Scientist: A tryptophan sits on the strand where an 85-residue minibinder is modelled to meet its target, UPF0102 protein SALB1_2314 from Gammaproteobacteria.

The target sequence is: MVVGRLSRLTVGRDAETRVDRAARRHGWKRVARNYTVRGGELDLVYRTADLLVVVEVRYRSRDDYGGAVASVTPRKQRRIVLATRHLLAAHPEYADLAVRFDVVGVDDSDDFNWIENAFHAE

The starting binder is: MSRNGRNKFYSVDEIEKEIEKIKKGESKLSNEEKIEIVGLYIGILKSRIAYLEEIVEDPGSEEYKLLIKYRKDLKKMEKELKKLQ

A model of the two together, with the target as the first chain:
């Protein structure tokens, strides 16, 4: 049994809820949670006045601060982008928002580091 | 009392600016804070390298030049992290 994989598979409601609380404290409005389409999924999605912020939440070991960002592979990035395009197609009201992709790394003490603009759709 | 670093927000731009200060010996961060920033930058470099390795087709391209640059910087930053730890 792989502890790292289990932790990622069990990035559960509590970790996402703490991340969600932090985002809403900044005044962001949640537009989706656990949004799933064929070929992709989004953990958390927010809007601001001019941004759609897509947030991927990953566990990391405490001594590997960059582990969460590193673990979002090109394949995972493509899945996130695909799901984001699907969300935008279903919501014409978001058409004028710029899209930003963030990664949040959560450690086993539930501290997190939030990396804004961690990757691009390009 | 030391500040709680539990929940921190960074942009990639802020990380890169602080990395430049660290490289010049001008950073005012504590050793622990430098470990975090360097670790984050290593993760960003790994992500960029993985992406570029998928799309680079031609050694003459701008993407190839970036890939080589990031690989060099990754080696440098891994050495820096070891020194801080």
């Amino acid at each position: 049994m792989v502890v790292g994989r289990l932790s990622r598979l069990t990035v559960g409601r509590d970790a996402e809820t703490r991340v969600d609380r932090a985002a809403r404290r900044h005044g962001w409005k949640r537009v989706a949670r656990n949004y799933t389409v064929r070929g992709g999924e989004l953990d958390l999605v927010y809007r601001t006045a001019d941004l759609l912020v897509v947030v991927e939440v990953r566990y990391r070991s405490r001594d590997d601060y960059g582990g969460a960002v590193a673990s979002v592979t090109p394949r995972k990035q493509r899945r996130i982008v695909l799901a984001t395009r699907h969300l935008l197609a279903a919501h014409p009201e978001y058409a004028d928002l710029a899209v930003r992709f963030d990664v949040v790394g959560v450690d086993d003490s539930d501290d997190f580091n939030w990396i804004e603009n961690a990757f691009h759709a390009e | 009392m030391s500040r709680n670093g539990r929940n921190k927000f960074y942009s990639v731009d802020e990380i890169e600016k602080e990395i430049e200060k660290i490289k010049k010996g001008e950073s005012k961060l504590s050793n622990e804070e430098k470990i975090e920033i360097v670790g984050l930058y290593i993760g960003i470099l790994k992500s960029r390298i993985a992406y570029l390795e998928e799309i680079v087709e031609d050694p003459g391209s701008e993407e190839y030049k970036l890939l080589i640059k990031y690989r060099k910087d990754l080696k440098k930053m891994e050495k820096e992290l070891k020194k801080l730890q």

Colleague: That is target W114. The binder's short strand pairs with the backbone there, while its second helix runs from target Y65 to R78. All structures and binding effects here are predictions, so experiments might disagree.

Scientist: On the binder's strand, Y10 makes backbone hydrogen bonds with target W114 and E116 and rests against I115, while binder S11 grazes target E116. Do Y10F and S11E push affinity up or down?

Colleague: Neither, the prediction suggests, so the start remains the running best. F10 keeps those contacts and adds target N113, while E11 stays peripheral. The tyrosine hydroxyl seems dispensable.

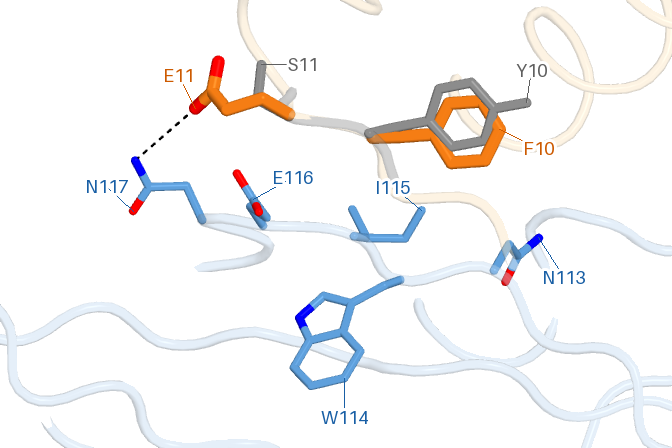
Y10F and S11E beside target N113 through N117, with old side chains gray, new ones orange and target residues blue. In every panel, a dashed line is a polar contact in that particular model; the text goes by what most predictions agree on, which may be fewer bonds.

Scientist: In the binder's second helix, L40 touches target Y65 and I115, and K46 touches target A70. Any binding penalty from L40I with K46I?

Colleague: None predicted, and no bonus either. Both isoleucines keep the same partners, probably supplying similar nonpolar surface.

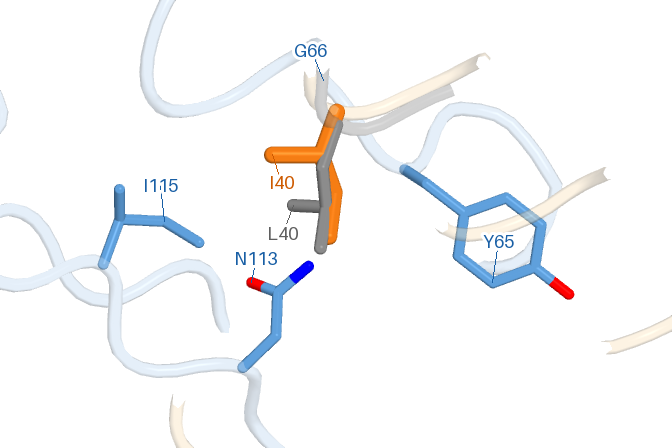
L40I near target Y65, N113 and I115.

Scientist: Binder E36, on that helix, also lies against target Y65. Would E36M with L40M be worth keeping?

Colleague: Yes, predicted binding improves, and this becomes the running best. Both methionines touch target Y65, and M40 reaches target N113 as well as I115, though the binder's strand region loses some contacts. Flexible nonpolar chains may fit this patch well, but neither mutation can take sole credit.

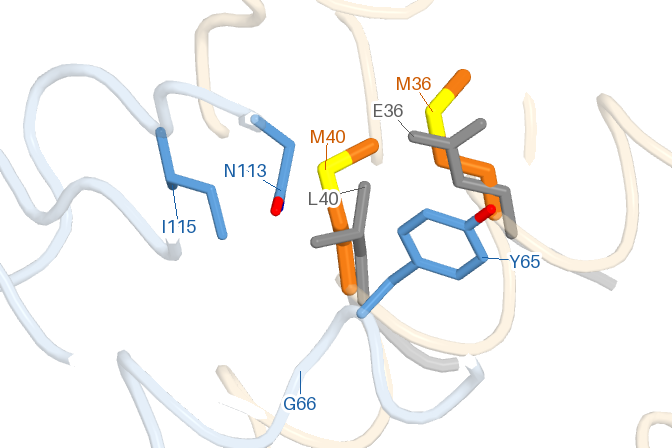
E36M and L40M near target Y65, N113 and I115.

Scientist: On the binder's strand, F9 now nestles among target H26, W28, W114 and E116. V12, in its first helix, bonds to target E116 through the backbone. Does F9K with V12T bind more strongly than the running best?

Colleague: No, modelled binding weakens. K9 forms a salt bridge with target E116 and T12 adds hydrogen bonds, but contact with target H26 and W28 disappears. The polar gains probably cannot replace aromatic packing.

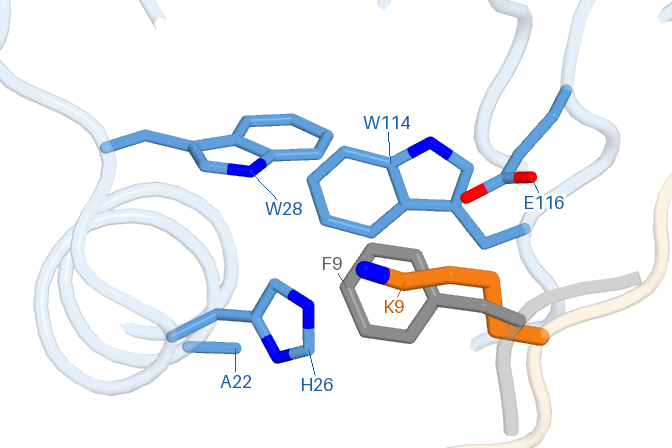
F9K among target H26, W28, W114 and E116.

Scientist: Binder loop residue K8 pairs with the backbone of target W114, and binder M36 touches target Y65. True or false: K8R with M36Q makes a weaker binder.

Colleague: False; computed binding barely shifts. R8 adds contacts with target D110 and F112, to no evident net benefit. Q36 still meets target Y65, suggesting that methionine is not essential there.

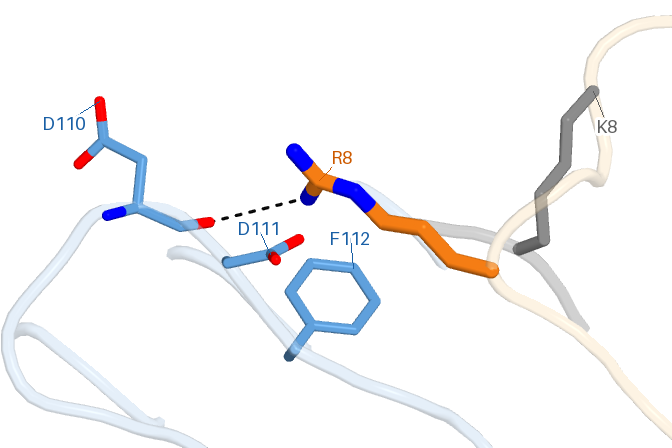
K8R beside target D110, D111 and F112.

Scientist: Binder Y10 pairs with the target strand, and I44, in the second helix, just brushes target V69 and I115. Which way do Y10H and I44L move affinity?

Colleague: Sharply down, as modelled. H10 keeps the backbone bonds and L44 settles against target I115 and A118. The contacts don't explain the drop, and either mutation could be responsible.

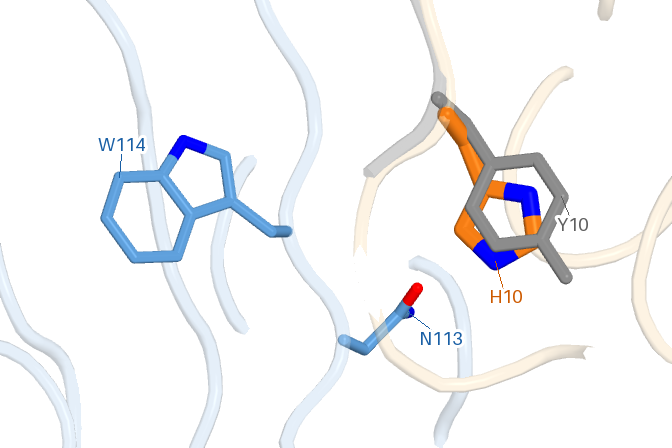
Y10H beside target N113 and W114.

Scientist: Binder loop residue N7 touches target F112 and hydrogen-bonds to its backbone, while S11 skims target E116. Is there a penalty for N7W with S11N?

Colleague: Yes, a large predicted one. W7 lies against target R18 and F112 without that hydrogen bond, and N11 remains marginal. The bulky ring may suit the loop poorly, though its effect is not isolated.

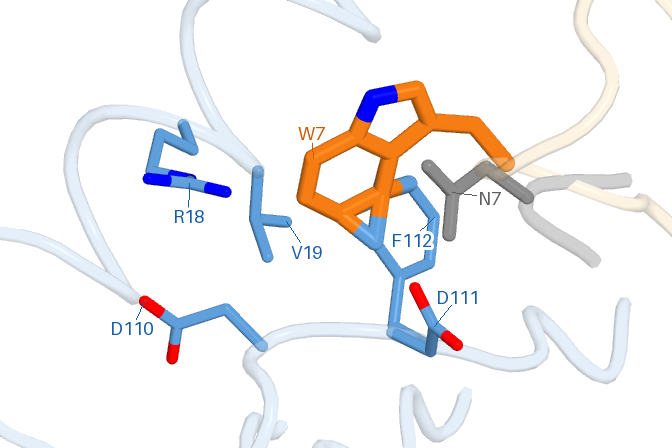
N7W near target R18 and F112.

Scientist: Binder K8 bonds to the backbone of target W114, and F9 sits among the target's rings. If K8F and F9K were adopted, would they be worth keeping?

Colleague: No, binding is expected to decline. F8 adds a backbone bond to target F112, while K9 again trades target H26 and W28 for a salt bridge. Two weaker variants sharing F9K cast suspicion on losing that ring.

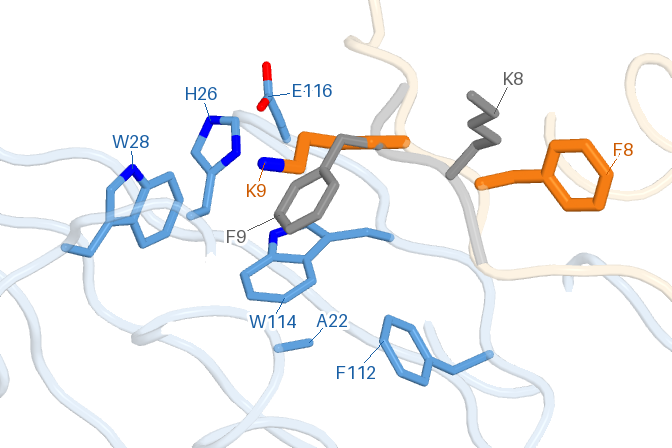
K8F and F9K near target H26, W28, F112, W114 and E116.

Scientist: Binder M40 lies against target Y65, N113 and I115. Does M40W, together with F9K at the aromatic patch, bring stronger binding?

Colleague: No, predicted binding is far weaker. No reliable bound arrangement emerges, so there are no contacts to read. Tryptophan might crowd its site, compounding the loss of F9.

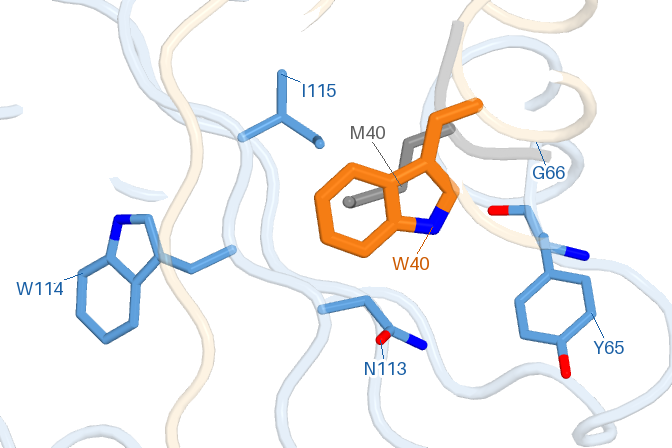
M40W with target Y65, N113 and I115.

Scientist: Binder N7 hydrogen-bonds to target F112, and S47, in the second helix, to target Q77. True or false: N7E with S47L weakens binding.

Colleague: False; it hardly moves in the prediction. E7 bonds to target H26 instead, and L47 meets target V69 and F119. The new contacts may offset the lost ones.

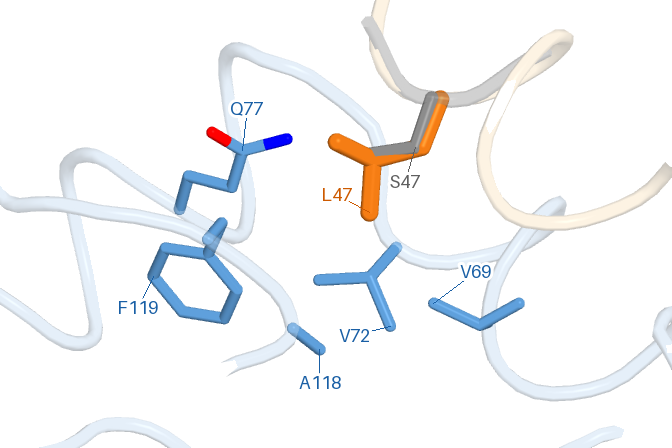
S47L near target V69, Q77 and F119.

Scientist: With binder F9 against the target's rings and M40 spanning target Y65, N113 and I115, would F9W and M40V raise or lower affinity?

Colleague: Neither, as computed. W9 keeps the ring contacts, adds target A22 and hydrogen-bonds to target E116, while V40 loses target N113. A larger aromatic seems tolerated at position 9, though opposing effects could cancel.

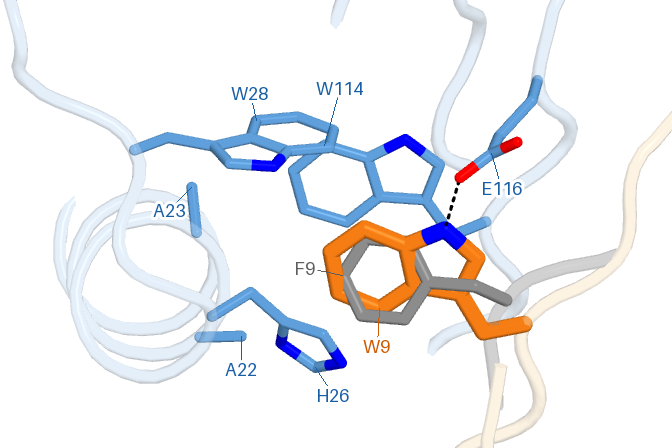
F9W among target A22, H26, W28, W114 and E116.

Scientist: Binder M36 and M40 both rest on target Y65. Any cost to M36E with M40I?

Colleague: No predicted cost, and no gain. Both still touch target Y65; I40 misses target N113, but the binder's strand region regains contacts with target F112 and I115. That may compensate, and it cautions against treating either methionine as necessary.

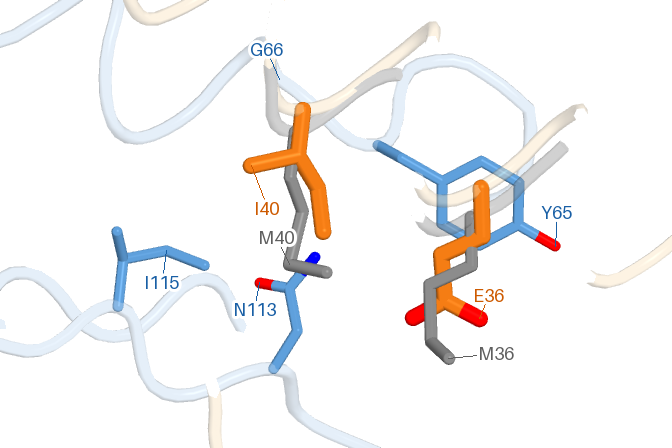
M36E and M40I near target Y65, N113 and I115.

Scientist: Binder N7 and V12 bond to the target backbone at F112 and E116, respectively. Would N7I with V12Y be worth adopting?

Colleague: No, modelled binding falls steeply. I7 touches target A22 and F112, Y12 only grazes target E116 and N117, and both original hydrogen bonds vanish. Disturbing both ends of the paired strand may be the cause.

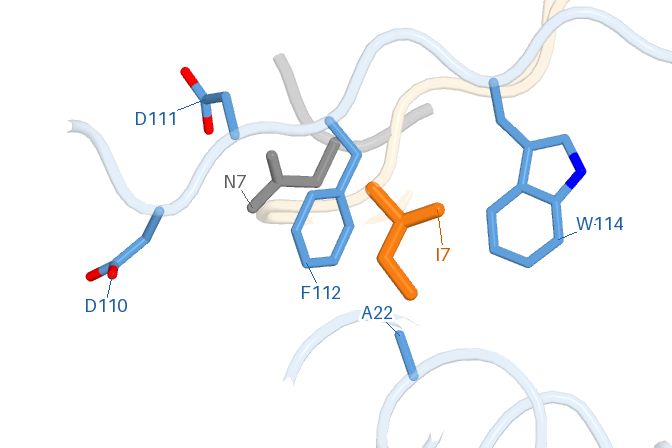
N7I near target A22, F112 and W114.

Scientist: In the binder's second helix, Y51 skims target P74 and E122, while E54 touches target P74 and forms a salt bridge with R78. Do Y51M and E54I strengthen binding?

Colleague: No; predicted binding matches the running best. Both new residues meet target P74, and M51 also meets target E122. Closer packing may balance the lost salt bridge.

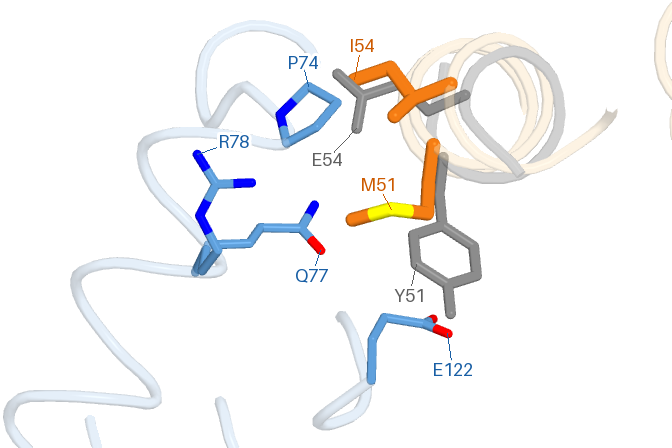
Y51M and E54I near target P74, R78 and E122.

Scientist: Take binder F9 at the aromatic patch and M40 beside target N113 again. True or false: F9W with M40I gives a weaker binder.

Colleague: False; expected binding is about level. W9 again adds target A22 and a hydrogen bond to target E116, while I40 keeps target Y65 and I115 but not N113. Both sites apparently accept these similar side chains.

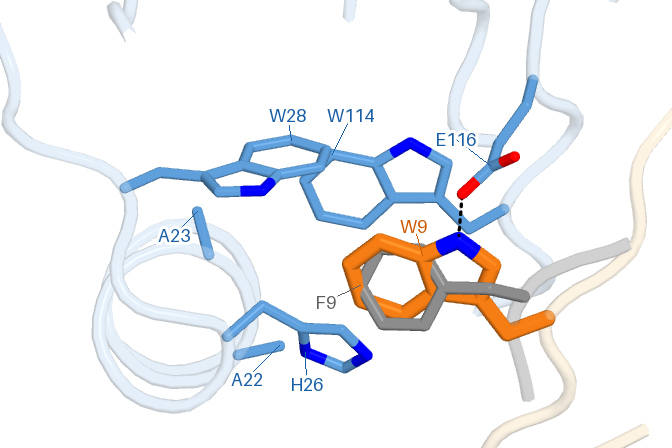
F9W beside target A22, H26, W28, W114 and E116.

Scientist: Binder Y10 pairs with target W114 and E116, and Y51 scarcely reaches target P74 and E122. Do Y10W and Y51N push affinity up or down?

Colleague: Up, in the prediction, making this the running best. W10 keeps the backbone bonds, and N51 gains a hydrogen bond to target Q77. That pairing of amides could explain the gain, but neither mutation appears alone.

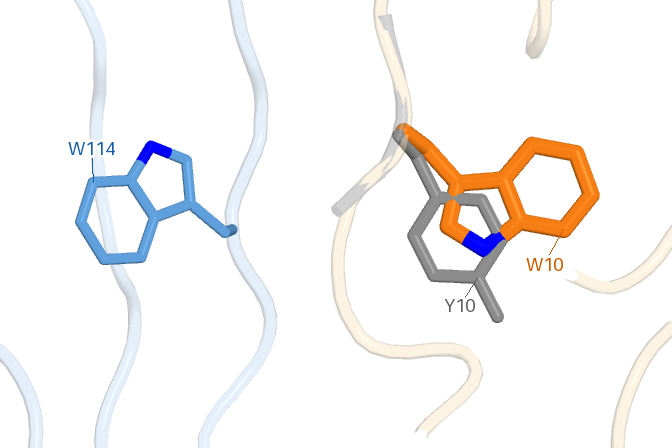
Y10W beside target W114.

Scientist: Which design is best overall?

Colleague: That one, carrying Y10W, E36M, L40M and Y51N. It is predicted to bind far better than the start, with a confidently modelled interface.

Its sequence is: MSRNGRNKFWSVDEIEKEIEKIKKGESKLSNEEKIMIVGMYIGILKSRIANLEEIVEDPGSEEYKLLIKYRKDLKKMEKELKKLQ

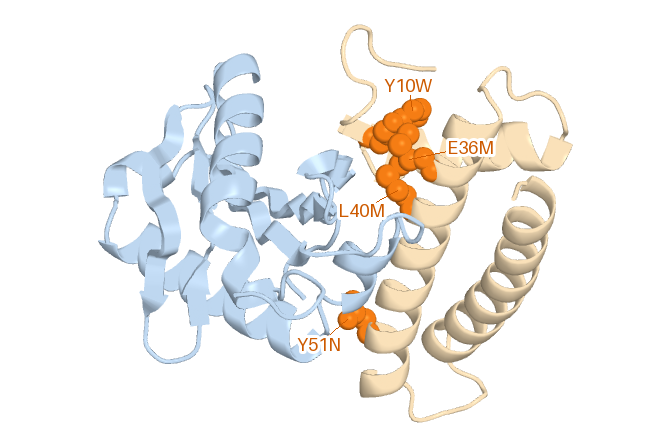
The final complex, with the target pale blue, the binder pale orange and side chains that differ from the start as orange spheres.

Scientist: So what does this target want from a binder?

Colleague: The predictions favor backbone pairing from binder positions 8, 10 and 12 to target W114 and E116, with phenylalanine or tryptophan at 9 against target H26 and W114. Binder position 10 takes tyrosine, phenylalanine or tryptophan.

Along the binder's second helix, they favor a medium-sized nonpolar residue at 40 against target Y65 and I115, while 36 accepts methionine, glutamine or glutamate. Asparagine at 51, facing target Q77, is favored in combination with tryptophan at 10.

They disfavor lysine at binder position 9, especially alongside tryptophan at 40, as well as Y10H with I44L, N7W with S11N, and N7I with V12Y.